The target was the C-terminal domain of a TonB family protein from Enterobacterales.

Target sequence: MSGHQGWQSEVHQRIAKTKRYPRAALRYRSTGVSHIKVVLDSRGQVIAASLLNSSGTKILDKEALATISRAAPFPTPPETLLVDGRVEFIAPIVFDTTSI

Starting nanobody, numbered sequentially along the chain: QVQLVESGGGLVQPGGSLRLSCAASGFTLSDNIMNWYRQVPGQGLEWVTSIFVSGRTRYADSVKGRFTVSRDNPKSTVSLQMNSLKPEDTGVYYCMAILLKEGGATHWGQGTQVTVSS

Backbone model:
């Protein structure tokens, strides 16, 4: 459940800015969406990231997880979103949307 | 403003069927990726199905062959037909949009309760 729209918008913008299309995936024209479950601590550091739904391509899924790692630290979560000092959210990492 | 409103949840016996609807407004349905998620009691959110811009669909293994997602672009509605329901399908079902022109930003509905019980 989303709680703070402004913080969530900043998180998704940071992910979009950090995402890189893997060269091998471009070569094979692979597209898709990886759905990553992300857990952050109170400082926005990544505690866990796991693949909830594959894009259909291992190269894209690997880059999706790498994008989450590179984007850390995320904007500091508002205290109201923390449960035991953590916040969990779903990050879709989209690679080329026109054919999917 | 983007809005998603789910409906069609309820109580049903095992083996029964339900059809969920998600009414979308504030964006073009056919330009974006639409998803159903569910929250099962005592567990976190679970991805159920996606329908892509092209109309291609994908399903979680636990629901393949029983659930069908569809969209009606003129009515801005996404539907989830759920057949052969099992107690483990019990949960709150959420419609979620991935807005491609917003860098993949997600928008969620409020959810609709599905209870499968004898």
């Amino acid at each position: 459940m989303s709680g703070h729209q402004g913080w969530q918008s900043e998180v998704h913008q940071r992910i979009a800015k950090t995402k890189r299309y893997p060269r091998a995936a471009l070569r094979y024209r692979s597209t898709g969406v990886s759905h990553i479950k992300v857990v952050l601590d109170s400082r926005g550091q990544v505690i866990a990231a796991s693949l909830l739904n594959s894009s259909g391509t291992k190269i894209l899924d690997k880059e999706a997880l790498a994008t989450i790692s590179r984007a850390a630290p995320f904007p500091t979560p508002p205290e109201t979103l923390l449960v035991d000092g953590r916040v969990e959210f779903i990050a879709p990492i989209v690679f080329d949307t026109t054919s999917i | 403003q983007v809005q998603l409103v789910e409906s069609g949840g309820g109580l049903v016996q095992p083996g029964g069927s339900l059809r969920l609807s998600c009414a979308a407004s504030g964006f073009t349905l056919s330009d974006n990726i639409m998803n159903w998620y569910r929250q099962v009691p005592g567990q976190g959110l679970e991805w159920v199905t996606s329908i892509f811009v092209s109309g291609r669909t994908r399903y979680a293994d636990s629901v393949k062959g029983r659930f069908t997602v569809s969209r009606d672009n003129p009515k801005s509605t996404v539907s989830l037909q759920m057949n052969s329901l099992k107690p483990e399908d019990t949960g709150v079902y959420y419609c979620m949009a991935i807005l491609l022109k917003e860098g993949g930003a997600t928008h969620w509905g409020q959810g609709t309760q599905v209870t499968v019980s004898s």

Every structure and outcome below was computed by a model, and none was measured in a laboratory.

## Trial 1: Arg58 and Leu100

Changing the binder's Arg58 to Pro and Leu100 to Phe was predicted to be very damaging. Arg58, in CDR2, had hydrogen-bonded to the backbone of target Ser54, while Leu100, in CDR3, had rested against target Val94 and Thr97. The model could not place the variant reliably. Proline cannot donate that bond and phenylalanine needs more room than leucine, so either could have been responsible.

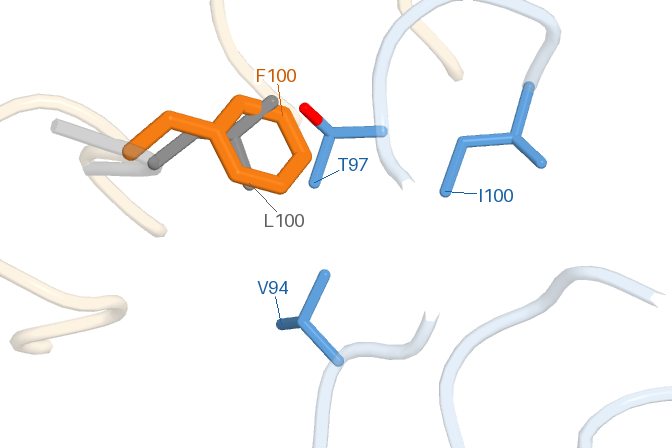
Leu100 to Phe, overlaid on the earlier pose near target Val94, Thr97 and Ile100, with the old side chain gray, the new one orange and target residues blue. Each close-up shows one of several predicted models, with close polar atoms joined by dashes; a bond that most other predictions lack is treated as absent in the text.

## Trial 2: Gly104

Gly104 to Ala, in CDR3, made binding more likely, by the model, and gave the new working design. Glycine had grazed target His12 and Pro92, and alanine also brushed Val94. Its methyl group may have filled a little space or steadied the loop. Elsewhere, binder Trp108 gained contact with target Met1, while binder Val53 and Ser54 lost their hydrogen bonds to target Ile100, suggesting that those bonds were dispensable.

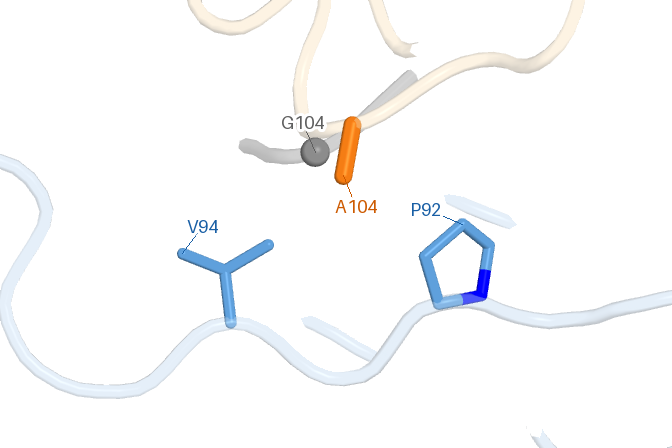
Gly104 to Ala beside target Pro92 and Val94.

## Trial 3: Ile98

For Ile98 to Phe, the predicted effect was strongly negative. This CDR3 isoleucine had packed against Pro92 on a target strand, and with phenylalanine no dependable complex emerged. A rigid aromatic ring was probably a poor fit for the space.

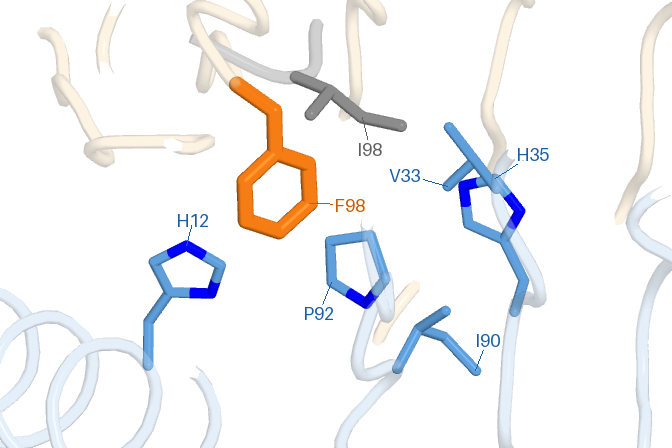
Ile98 to Phe among target His12, Val33, His35, Ile90 and Pro92.

## Trial 4: Ala105

Ala105 to Leu was predicted to be advantageous and was carried forward. Alanine at this CDR3 position had contacted His12 on a target helix. Leucine kept that contact and reached Gln8, one turn away. Even polar residues offer surfaces to pack against, and the longer side chain probably covered more of them.

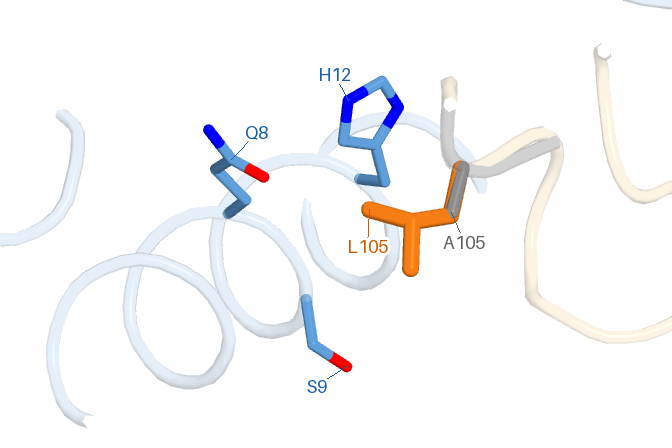
Ala105 to Leu near target Gln8, Ser9 and His12.

## Trial 5: Gly103 and Thr106

Together, Gly103 to Asn and Thr106 to Val had a positive predicted effect, and both CDR3 substitutions entered the working design. Where glycine had only skimmed target His12, asparagine lay against His12, Gln13 and Ala16 along the helix. Valine packed on target Pro92 as threonine had, with a methyl in place of the hydroxyl. Wider coverage of the helix and a more nonpolar partner for proline were both plausible benefits, but this trial could not separate them.

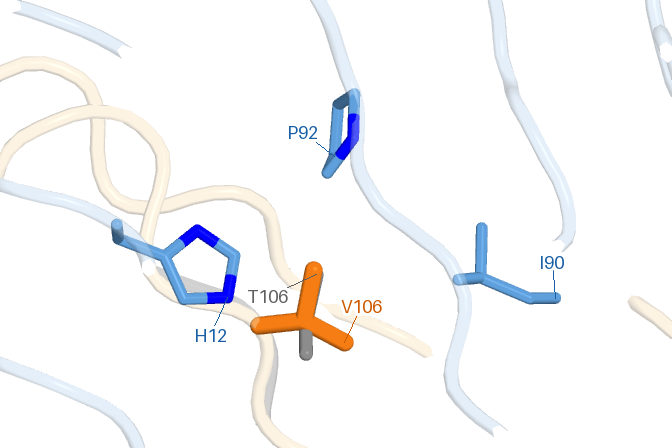
Thr106 to Val near target His12, Ile90 and Pro92.

## Trial 6: Asn103 and Ala104

With Asn103 to Val and Ala104 to Gly, the nanobody was much less likely to bind, by the model. Valine kept the contacts with target Gln13 and Ala16 but lost His12. The backbone of Ala104 had by now formed a hydrogen bond to His12, whereas glycine only grazed His12 and Pro92. Binder Val53 regained its backbone bond to target Ile100, which did not compensate. A looser hold on His12 may explain the result, though neither substitution could be blamed alone.

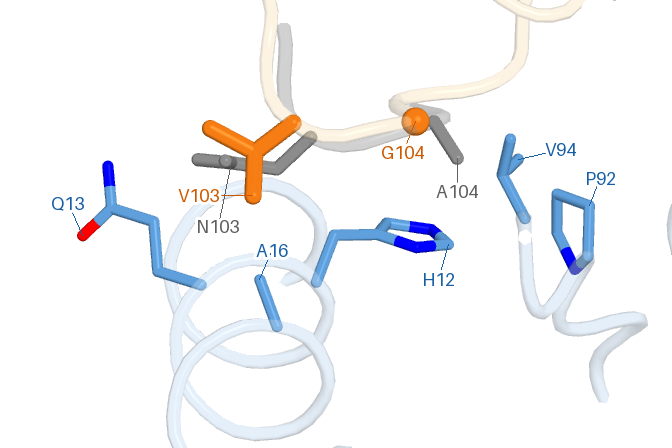
Asn103 to Val and Ala104 to Gly, with target His12, Gln13, Ala16, Pro92 and Val94.

## Trial 7: Arg58

Arg58 to Val was predicted to be highly damaging. Arginine's hydrogen bond to the backbone of target Ser54 disappeared, and the short, nonpolar valine found no lasting partner. The binder also shifted, and its framework Tyr37 came away from target Ile90. Arg58 therefore seemed to help set the position of the whole nanobody.

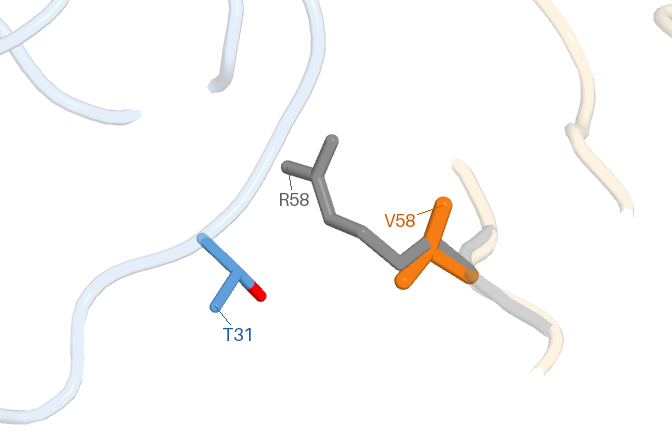
Arg58 to Val with target Thr31, the old binder overlaid on the new pose.

## Trial 8: Leu105

The model found Leu105 to Phe tolerated, with no clear change, so leucine stayed. Phenylalanine kept the contacts with target Gln8 and His12 and added Gln5 and Ser9. The helix face evidently had room for a ring, but touching more residues did not improve the prediction.

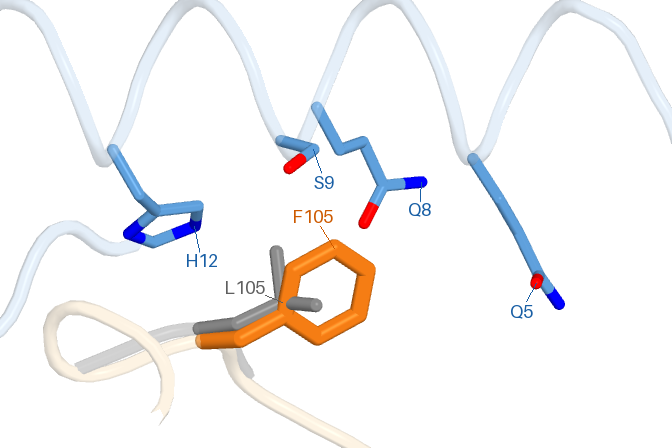
Leu105 to Phe along target Gln5, Gln8, Ser9 and His12.

## Trial 9: Ser50

Ser50 to Pro, at the start of CDR2, had a large negative predicted effect. Serine had been in slight contact with target His35, and proline made no consistent contact. So small a loss hardly explained the result. More likely, proline, which restricts the backbone and lacks an amide hydrogen, disturbed the binder's own strand.

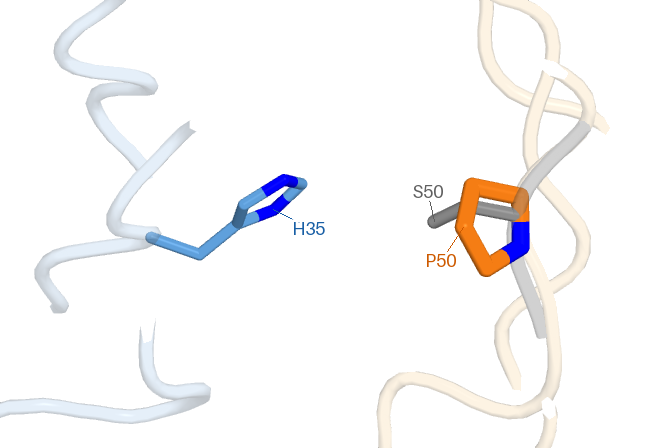
Ser50 to Pro near target His35.

## Trial 10: Asn35

Replacing the binder's Asn35 with Lys made binding far less likely, by the model. This CDR1 asparagine had only brushed target His35, yet the variant could not be positioned with confidence. A long, charged side chain may have been hard to accommodate between the two proteins.

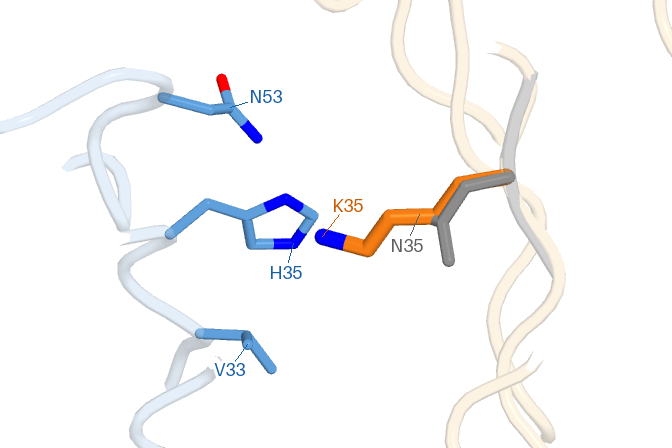
Asn35 to Lys, overlaid on the earlier pose near target Val33, His35 and Asn53.

## Trial 11: Leu100 and Leu105

The pairing of Leu100 to Tyr and Leu105 to Ile was predicted to be damaging. Tyrosine retained leucine's contact with target Val94 and added a hydrogen bond to Asp96. Isoleucine kept target Gln8 and His12 and picked up Ser9. These gains did not explain the decline, although an exposed hydrogen bond often adds little, because water can satisfy the same groups.

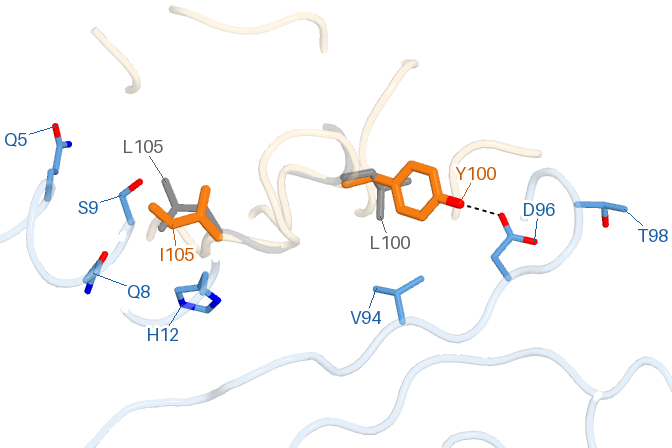
Leu100 to Tyr and Leu105 to Ile, with target Gln8, Ser9, His12, Val94 and Asp96.

## Trial 12: Asn103

Asn103 to Ala left the nanobody about as likely to bind, by the model, and the working design kept asparagine. Alanine still packed against target His12 and Gln13 but no longer reached Ala16. Neither the amide group nor that outer contact appeared essential.

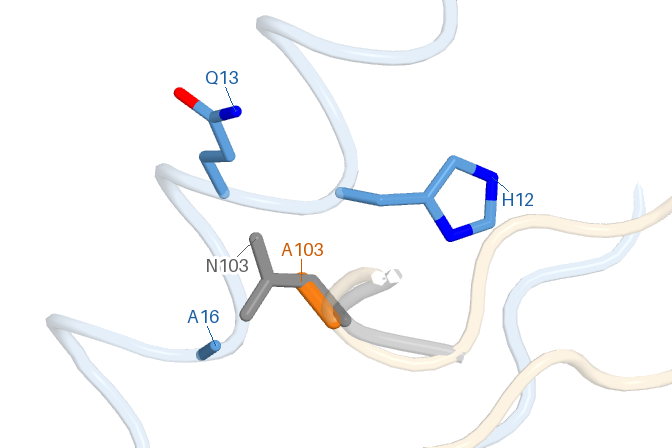
Asn103 to Ala beside target His12, Gln13 and Ala16.

## Trial 13: Met96

The predicted effect of Met96 to Tyr was strongly negative. Methionine, at the base of CDR3, had lightly touched target His35 and Ile90. Tyrosine did the same and also grazed Pro92, so the contacts offered little explanation. Its stiff ring may have crowded nearby binder residues where flexible methionine could adapt.

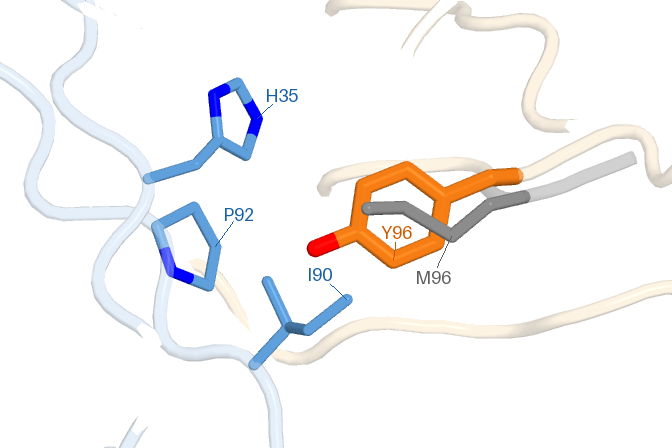
Met96 to Tyr near target His35, Ile90 and Pro92.

## Trial 14: Ile98 and Leu105

Combining Ile98 to Leu with Leu105 to Ile lowered the modelled likelihood of binding. Leucine at 98 kept target Pro92 and added Val94, while isoleucine at 105 again added Ser9 to Gln8 and His12. Neither position lost a partner, leaving the cause unclear. Both substitutions moved a side-chain branch point, which can alter fit without changing size.

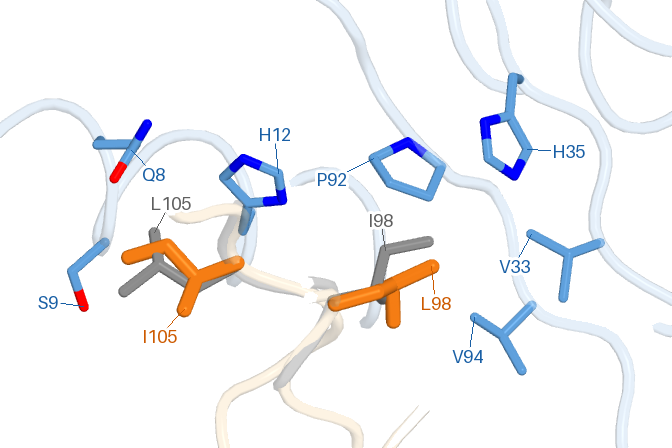
Ile98 to Leu and Leu105 to Ile, with target Gln8, Ser9, His12, Pro92 and Val94.

## Trial 15: Ala104

On its own, Ala104 to Gly was predicted to be damaging. The backbone hydrogen bond to target His12 survived, so the cost probably came from losing the methyl group or making the loop more flexible. This agreed with trial 2. The decline was smaller than in trial 6, suggesting that Val103 had added to the harm there.

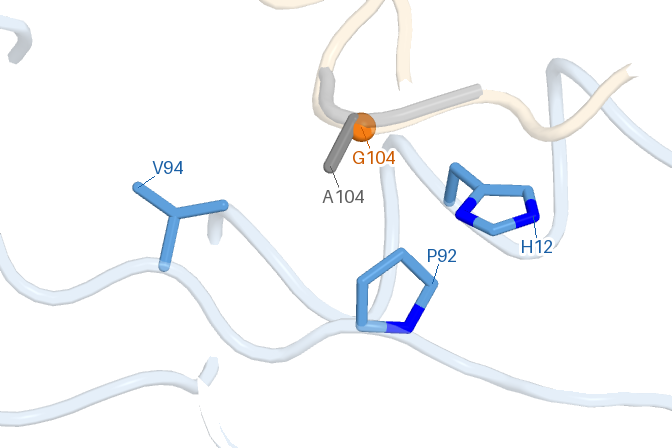
Ala104 to Gly near target His12, Pro92 and Val94.

## Trial 16: Asn35

Asn35 to Ser in the binder had a negative predicted effect. Both residues made only glancing contact with target His35, which left the difference unexplained. Since the longer lysine had also fared poorly, asparagine's size and hydrogen-bonding groups may have suited its surroundings particularly well.

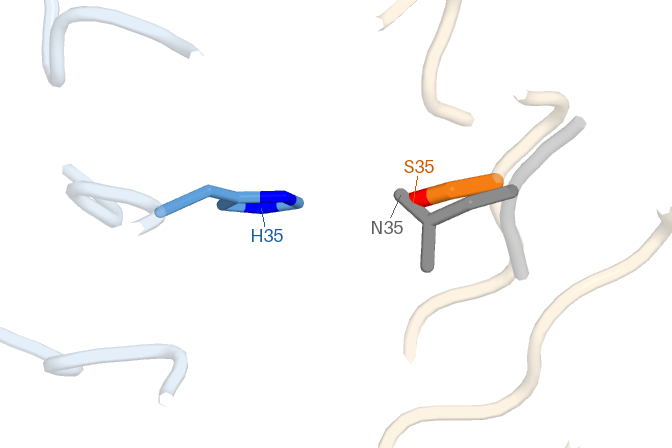
Asn35 to Ser beside target His35.

## Trial 17: Ile98 and Val106

A variant carrying Ile98 to Pro and Val106 to Ala was much less likely to bind, by the model. Both original residues had packed against target Pro92, and without them the model settled on no reliable arrangement. The pair removed nonpolar bulk from a shared contact, and proline may also have distorted CDR3. Their separate shares remained unknown.

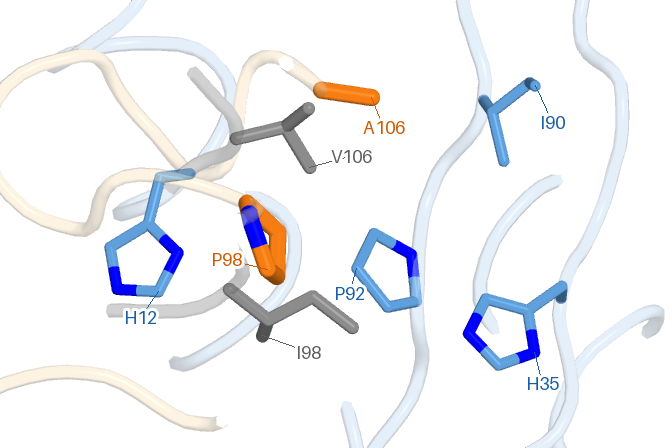
Ile98 to Pro and Val106 to Ala, with target His12, His35, Ile90 and Pro92.

## Trial 18: Leu105

Alone, Leu105 to Ile was predicted to be neutral and was not adopted. Isoleucine contacted target Gln8 and His12, as leucine had, along with Ser9. This helped interpret trials 11 and 14, whose declines probably came from Tyr100 and Leu98 respectively, although neither was tried without Ile105.

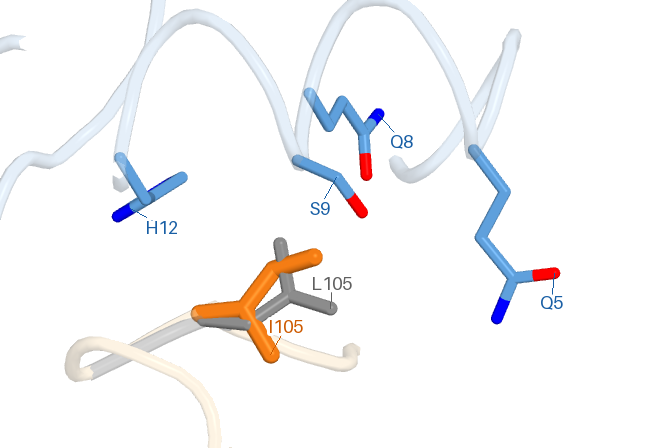
Leu105 to Ile along target Gln5, Gln8, Ser9 and His12.

## Trial 19: Arg58

Arg58 to Tyr was predicted to be severely damaging. In place of the complex with arginine bonded to the backbone of target Ser54, the model gave no trustworthy placement. Tyrosine can donate a hydrogen bond, but it lacks arginine's charge and flexible reach. Those properties probably mattered, since every variant without Arg58 fared far worse.

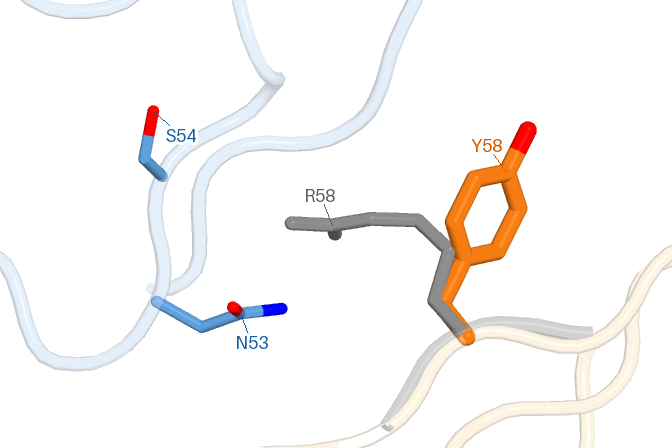
Arg58 to Tyr, overlaid on the earlier pose near target Asn53 and Ser54.

## The resulting design

The best design overall was the one reached in trial 5, carrying Gly103 to Asn, Gly104 to Ala, Ala105 to Leu and Thr106 to Val. By the model, it was far more likely to bind than the starting nanobody, and its interface was predicted with confidence.

Final sequence: QVQLVESGGGLVQPGGSLRLSCAASGFTLSDNIMNWYRQVPGQGLEWVTSIFVSGRTRYADSVKGRFTVSRDNPKSTVSLQMNSLKPEDTGVYYCMAILLKENALVHWGQGTQVTVSS

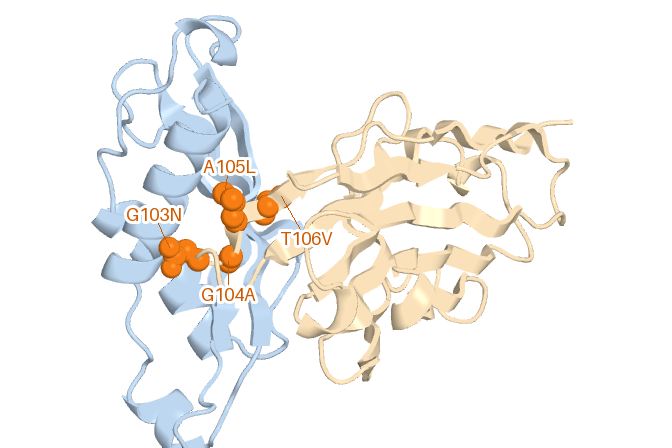
The whole final complex, with the target pale blue, the binder pale orange and side chains that differ from the start as orange spheres.

## What this target wants from a binder

Along the target helix around His12, the predictions favored a CDR3 with small side chains at 103 and 104 and a larger hydrophobic one at 105. Asparagine or alanine served at 103. Alanine was preferred over glycine at 104, where the backbone hydrogen-bonded to His12. Leucine, isoleucine and phenylalanine did about equally well at 105, against Gln8 and His12.

On the target's strands, the favored design placed aliphatic side chains against nonpolar partners: Ile98 and Val106 on Pro92, and Leu100 on Val94. The framework also contributed, although it was never varied. Tyr37 hydrogen-bonded to target His35 and joined Trp108 against Ile90, while Trp47 lay on target Asn53. In CDR2, the predictions strongly favored keeping Arg58, which reached the backbone of target Ser54.

The predictions argued against aromatic rings at binder positions 96 and 98, and probably 100, and against proline at 50. Variants with proline at 58 or 98 also fared poorly, though each carried another substitution. Finally, the model favored leaving the binder's Asn35, Ser50 and Met96 in place, even though they made only light contact with the target.